Scientist: The target is the YcgL domain-containing protein Metal_3596 from Methylomicrobium: MHCFIYKSLQKQDLYLFLRNQDDFSCLPEALKASLGRMEFVFSLEVTPERKLASADPVSVINNLNERGYFLQLPPVLTKPATLQ

The starting nanobody, numbered sequentially along its chain, is: EVQLQESGGGLVQAGGSLRLSCAASGRISSDYTVGWFRQAPGKEREFVAEIDLSDGKTYYADSVKGRFTISRDNAKNTVYLQMNSLKPEDTAVYYCAALNLAKLISLYWGQGTQVTVSS

All structures and changes in binding here are computed predictions, not measurements.

What happens with Y59W and L99I?

Colleague: The binder's Y59, in CDR2, hydrogen-bonds to target H2 and rests against H2 and S43, while L99 in CDR3 lies on target F42. The pair is predicted to be very harmful, and no reliable binding pose emerges. Extra bulk at 59 or altered branching at 99 could be responsible.

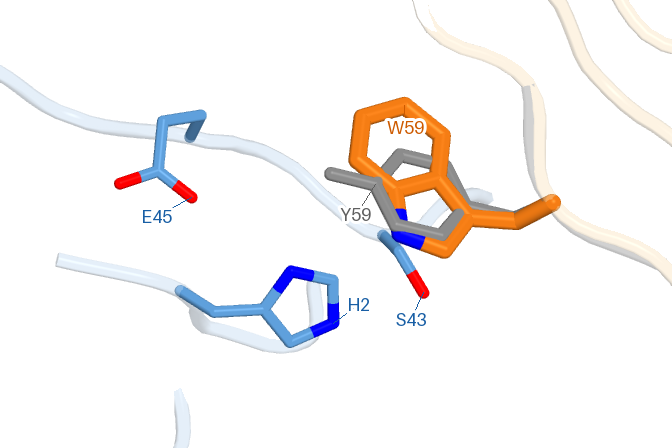
Y59W overlaid on the earlier pose near target H2, S43 and E45, with the old side chain gray, the new one orange and target residues blue. Dashes in these pictures mark polar contacts in a single prediction; some don't hold up in repeat predictions, and the text doesn't count them.

Scientist: What about Y59K with L101D?

Colleague: Besides changing that tyrosine, this replaces a CDR3 leucine that sits against target L44 and L52 and shares a backbone hydrogen bond with A53. The modelled interface deteriorates sharply, again without a dependable pose. A charge among those leucines is plausibly costly, though losing the aromatic ring at 59 may matter too.

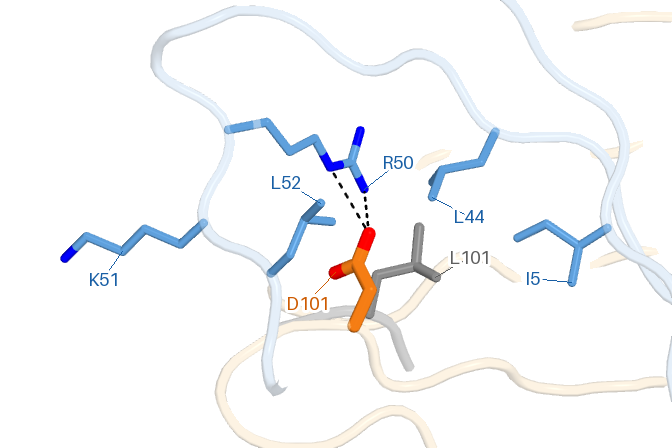
L101D near target L44, R50, K51 and L52.

Scientist: And S54W on its own?

Colleague: S54, in CDR2, only grazes target R50. The substitution is predicted to be helpful, so this design becomes the parent, the one that further substitutions build on. Tryptophan now lies against R50, probably because its broad ring suits arginine's long chain and flat, charged end.

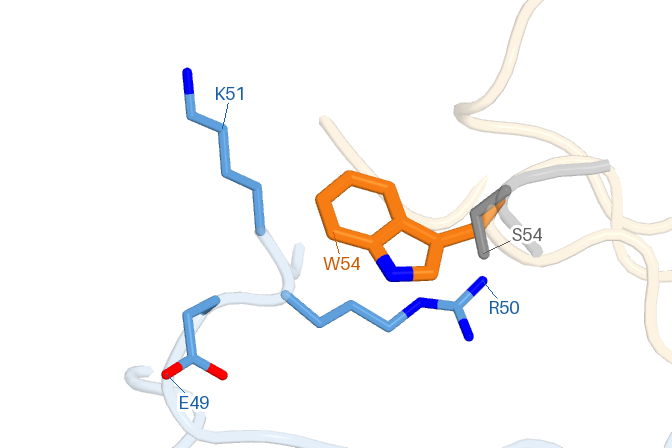
S54W beside target E49, R50 and K51.

Scientist: How does adding T33I and S106A go?

Colleague: T33 in CDR1 rests on target F42, and S106 in CDR3 brushes target Y15. The modelled interface improves, and both are carried forward. I33 reaches target L44 as well as F42, while A106 remains peripheral. The binder's K57 also gains contact with target E45, and its L99 with Y15. Replacing a hydroxyl with hydrocarbon at 33 seems to suit this greasy patch, although this design alone cannot assign the credit.

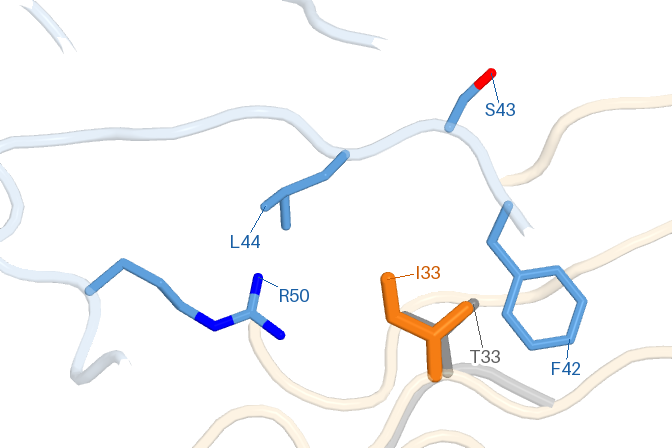
T33I with target F42, S43, L44 and R50.

Scientist: Suppose we take I33W together with E50D.

Colleague: I33 covers target F42 and L44. The binder's E50, in CDR2, touches F42 and S43 and hydrogen-bonds to the S43 backbone. This design is predicted to be very harmful. W33 extends to target R50, but D50 loses S43, and the binder's framework F47 comes off F42. Aspartate may be too short, tryptophan may crowd its neighbors, or both.

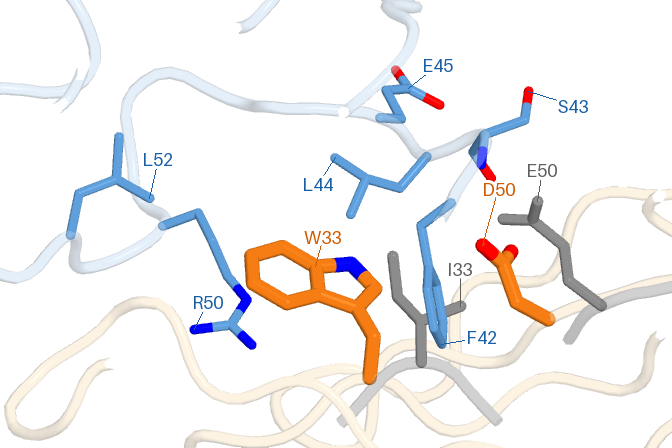
I33W and E50D near target F42, S43, L44 and R50.

Scientist: What does reversing one substitution, A106S, do?

Colleague: A106 has only a glancing contact with target Y15. The reversal is predicted to be harmless, with no real gain, and the parent keeps alanine. Serine sits just as loosely, which suggests that T33I supplied the earlier improvement.

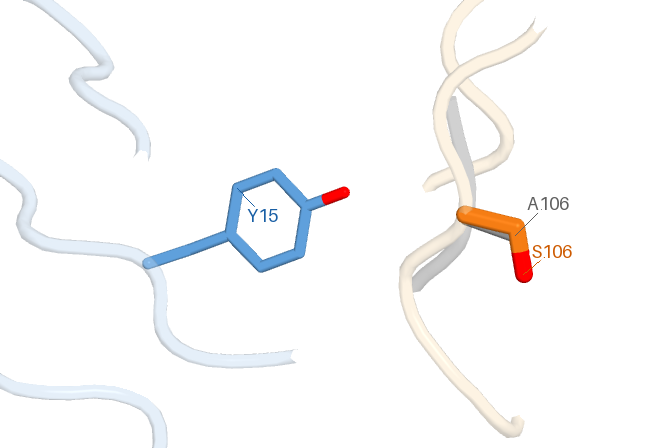
A106S beside target Y15.

Scientist: How about D52S and A102F?

Colleague: The binder's D52, in CDR2, forms a salt bridge with target R50, and A102 in CDR3 skims target K51, L52 and A53. The modelled interface is essentially unchanged, so the parent stays. S52 has no lasting contact, but the binder's D31 takes over the bridge. F102 settles against target L44, R50 and L52 and bonds to A53 backbone to backbone, while the binder's L101 loses L44. Gains and losses may cancel.

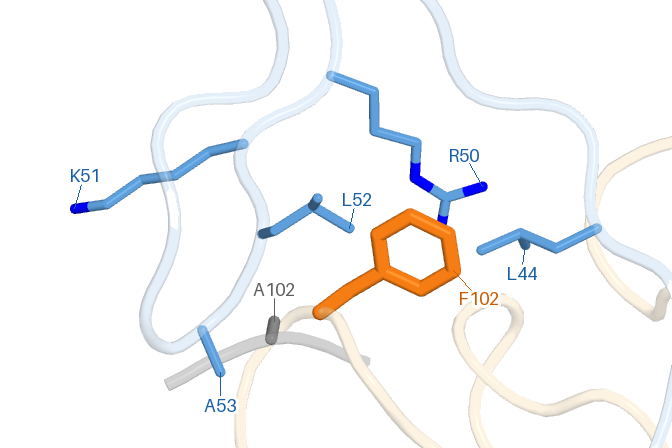
A102F among target L44, R50, K51, L52 and A53.

Scientist: And D52G paired with Y59W?

Colleague: D52 holds that bridge to target R50, and Y59 leans on target H2 and S43. The combination is predicted to be harmful. G52 loses contact, D31 again picks up R50, and W59 touches the same residues as tyrosine did. The contacts do not clearly explain the decline. Glycine may loosen the loop, or tryptophan may fit less well.

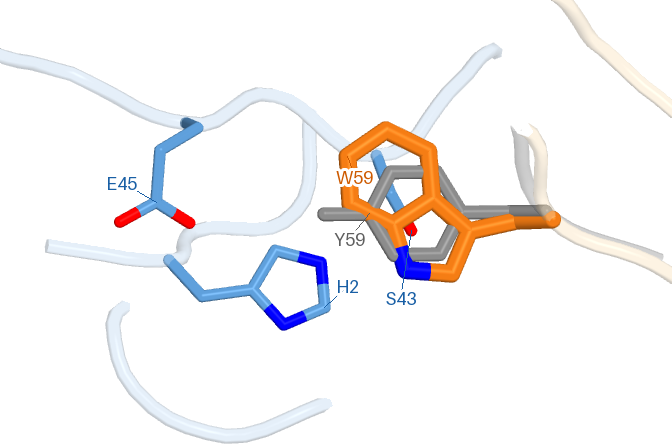
Y59W near target H2, S43 and E45.

Scientist: What comes of A97V with I105T?

Colleague: Both are in CDR3. A97 scarcely reaches target F42, whereas I105 lies against target Y15, F17, A53 and Q72. The modelled interface improves, making this the new parent. V97 now presses on F42, and T105 trades that packing for a backbone hydrogen bond to Y15. The binder's Y59 regains its bond to target H2 and L101 meets target L52, though I33 leaves L44. Valine may fill a gap while the loop resettles, but the contributions are not separated.

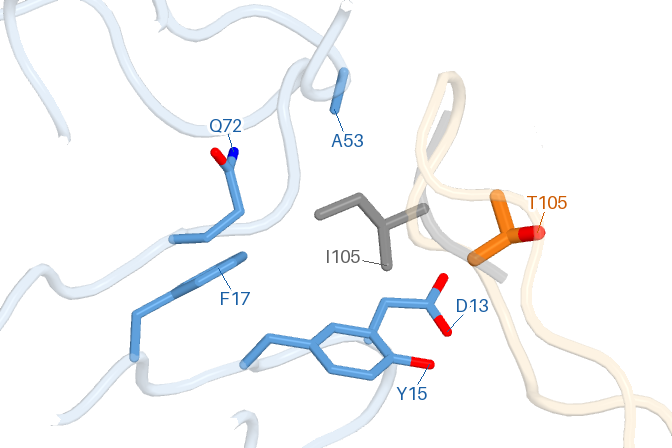
I105T near target D13, Y15, F17, A53 and Q72.

Scientist: From that parent, what about I33V and L101K?

Colleague: I33 touches target F42, and L101 nestles against target L44 and L52, with its backbone bonded to A53. The modelled interface deteriorates greatly. V33 keeps F42, and K101 keeps L44 and the backbone bond. However, the lysine loses L52 and brings a positive charge close to target R50. Repulsion is a likely cause, although the smaller valine could contribute.

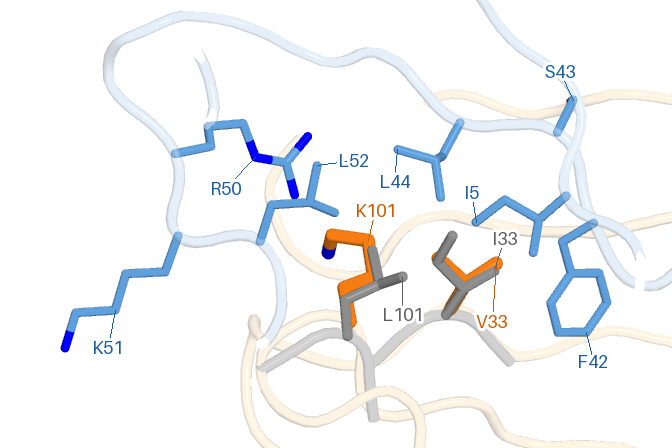
L101K and I33V near target F42, L44, R50 and L52.

Scientist: What does S30F do?

Colleague: S30 in CDR1 is at the fringe, hardly touching target R50. The substitution is predicted to be harmless but brings no benefit, and it is not kept. Phenylalanine makes no firmer contact, while the binder's W54 loses its contact with target E49 and Y59 its bond to H2. Position 30 seems too remote for a ring to help.

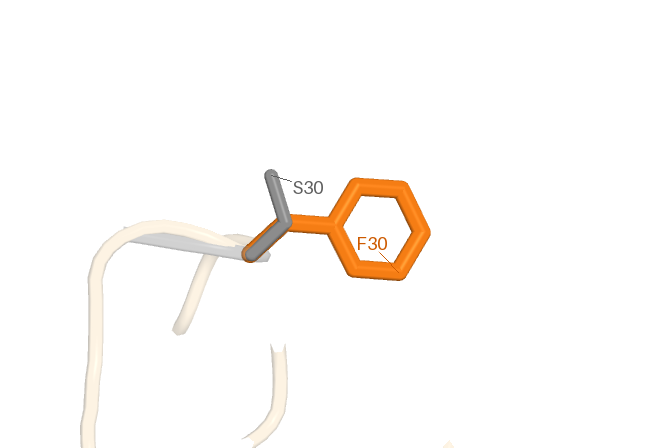
S30F, with no target residue close enough to be drawn.

Scientist: And L99S alongside L101N?

Colleague: L99 spans target Y15 and F42, and L101 covers target L44 and L52. Replacing both is predicted to be severely harmful. S99 retains only F42, while N101 merely brushes target R50 and L52 and loses the backbone bond to A53. These smaller, polar side chains probably leave the hydrophobic surface poorly covered.

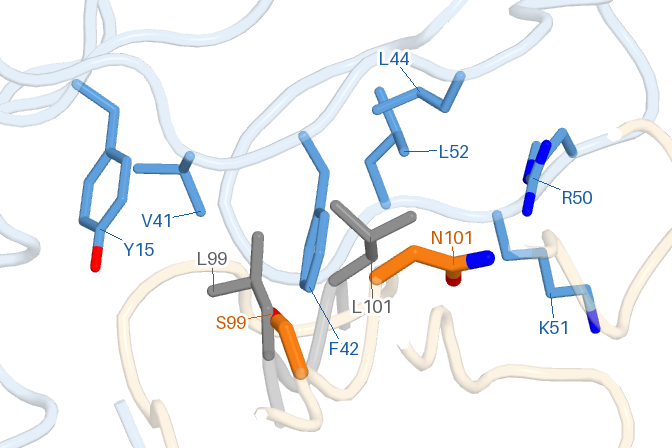
L101N and L99S near target Y15, F42, L44 and L52.

Scientist: How do L101Y and L104A fare?

Colleague: L101 has those same partners, and L104 in CDR3 now occupies the patch of target Y15, F17, A53 and Q72 that I105 once covered. The modelled interface deteriorates. Y101 keeps L44 and the backbone bond and adds packing and a hydrogen bond with target R50, but it loses L52. A104 only grazes A53. The new bond apparently cannot offset the packing lost at one or both sites.

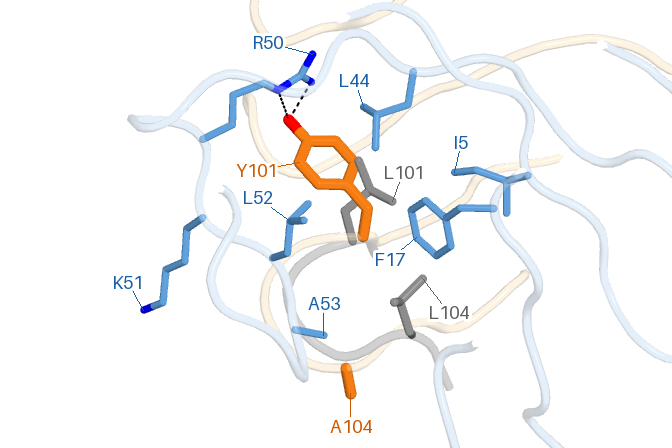
L101Y and L104A near target F17, L44, R50, L52 and A53.

Scientist: What about I33F with L99I?

Colleague: Both I33 and L99 lie on target F42, and L99 also meets Y15. This is predicted to be very harmful, with no trustworthy pose to inspect. Both replacements are hydrophobic, so shape is the likelier problem. L99I and an aromatic residue at 33 have each appeared in a poor design already, and either could be at fault.

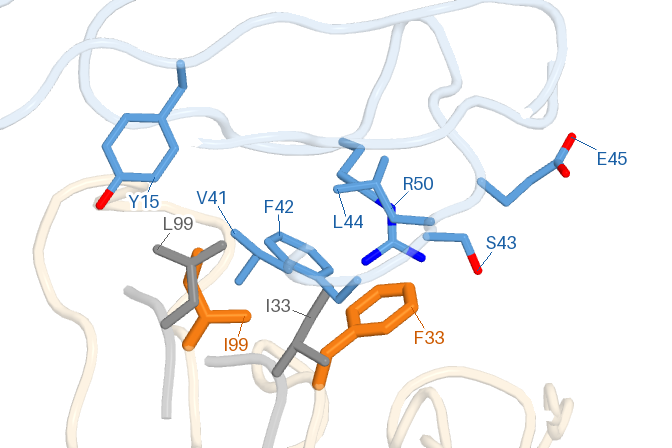
I33F and L99I near target Y15, F42, L44 and R50.

Scientist: And G35W plus W54Y?

Colleague: G35 in CDR1 just reaches target F42, while W54 rests on target E49 and R50. The modelled interface deteriorates drastically, and the pose becomes uncertain. There may be no room for tryptophan in place of glycine so near F42, though the smaller ring at 54 cannot be cleared of blame.

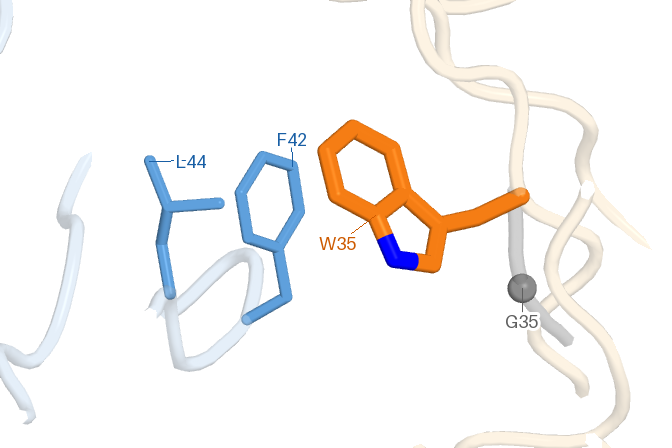
G35W near target F42 and L44.

Scientist: What happens with D31E and D52L?

Colleague: D31 in CDR1 lightly touches target R50 and K51, and D52 pairs with R50. The design is predicted to be strongly harmful. E31 forms a salt bridge with K51 and L52 of the binder meets target L44, but neither bridges to R50. When serine or glycine replaced D52, D31 stepped in, so leaving that arginine without an acidic partner may be the cost here.

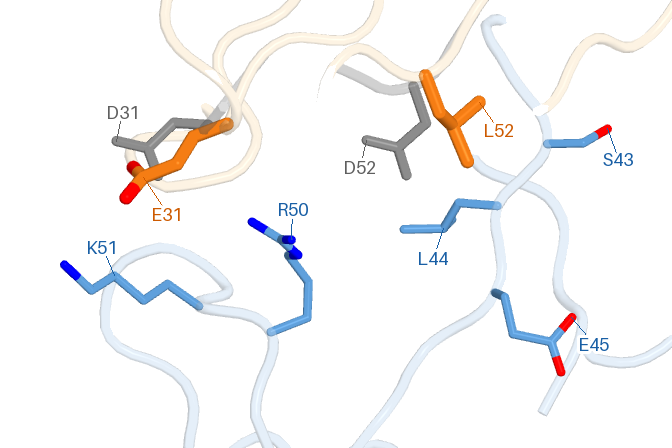
D52L and D31E near target L44, R50 and K51.

Scientist: What if I33T and V97A restore those starting residues?

Colleague: I33 and V97 both bear on target F42. The modelled interface deteriorates. T33 still touches F42, but A97 almost loses it, and the binder's L101 slips off target L52. This fits a preference for snug hydrocarbon packing around F42, without showing which reversal matters more.

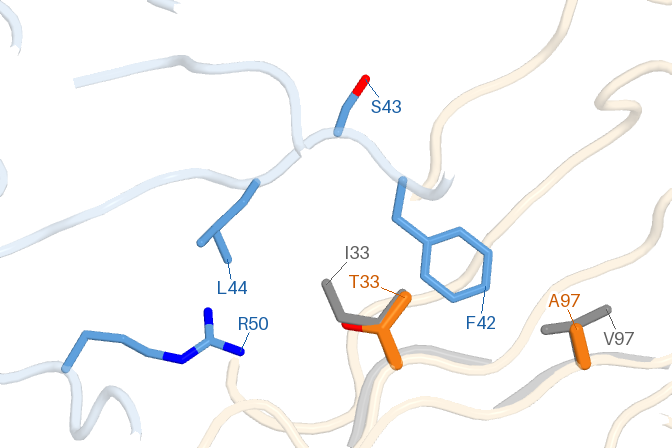
I33T and V97A near target F42, S43, L44 and R50.

Scientist: And V97A with K103N?

Colleague: V97 sits on target F42, while K103 in CDR3 has only a faint contact with target A53. The pair is predicted to be harmful. A97 again falls short, N103 stays marginal, and the binder's T105 and A106 lose backbone bonds to target Y15 and D13. Both designs that restore alanine decline, which points to valine being useful, though it is never changed alone.

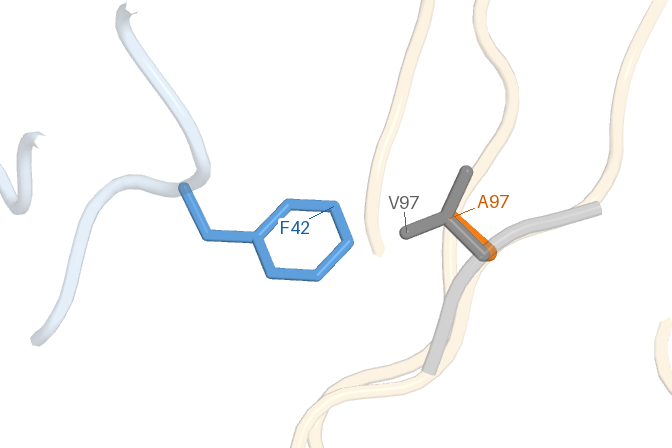
V97A beside target F42.

Scientist: How about Y59F and L104R?

Colleague: Y59 hydrogen-bonds to target H2 and touches H2 and S43, while L104 covers target Y15, F17, A53 and Q72. The modelled interface holds roughly level, so the parent is retained. F59 shifts to target F4 and F40, and R104 forms a salt bridge with target D13. These new contacts may compensate for the old ones, suggesting that neither the tyrosine hydroxyl nor this leucine is indispensable.

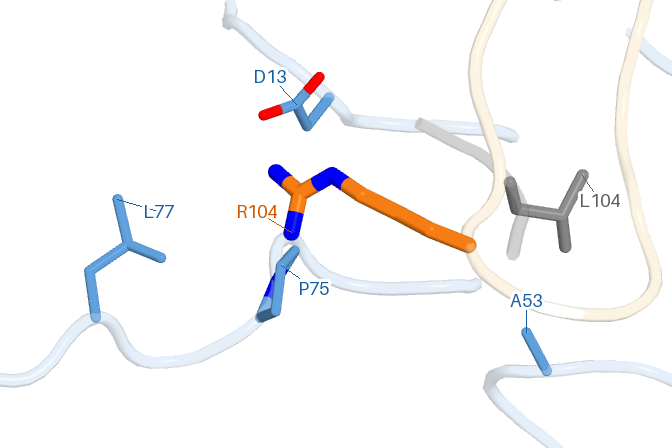
L104R near target D13, A53, P75 and L77, with the old binder overlaid on the new pose.

Scientist: Which design is best overall?

Colleague: The one carrying T33I, S54W, A97V, I105T and S106A. Its predicted binding is far better than the starting nanobody's, and its interface is modelled with confidence.

Its sequence is: EVQLQESGGGLVQAGGSLRLSCAASGRISSDYIVGWFRQAPGKEREFVAEIDLWDGKTYYADSVKGRFTISRDNAKNTVYLQMNSLKPEDTAVYYCVALNLAKLTALYWGQGTQVTVSS

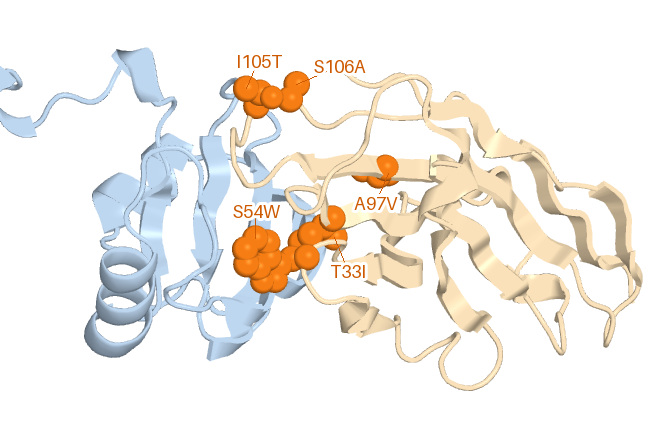
The whole final complex, with the target pale blue, the binder pale orange and the side chains that differ from the start as orange spheres.

Scientist: So what does this target want from a binder?

Colleague: The predictions favor closely fitted hydrophobic cover over target F42, supplied by the binder's I33, V97 and L99 along with F47 and E50. E50 also reaches the target's S43 backbone, and framework R45 pairs with target E39. At binder position 101 they favor leucine against target L44 and L52, with CDR3 backbone bonds to target A53, Y15 and D13.

Around target R50, they favor tryptophan at binder position 54 and an acidic partner, normally D52. Tyrosine at 59 and leucine at 104 serve well, although phenylalanine and arginine are tolerated there together. Positions 30 and 106 make little difference with the side chains tried.

The predictions argue against large rings at binder positions 33 and 35, isoleucine or serine at 99, charged or polar residues at 101, alanine at 97, and leaving target R50 unpaired. Those warnings all come from paired substitutions, so the blame on any single residue remains an inference.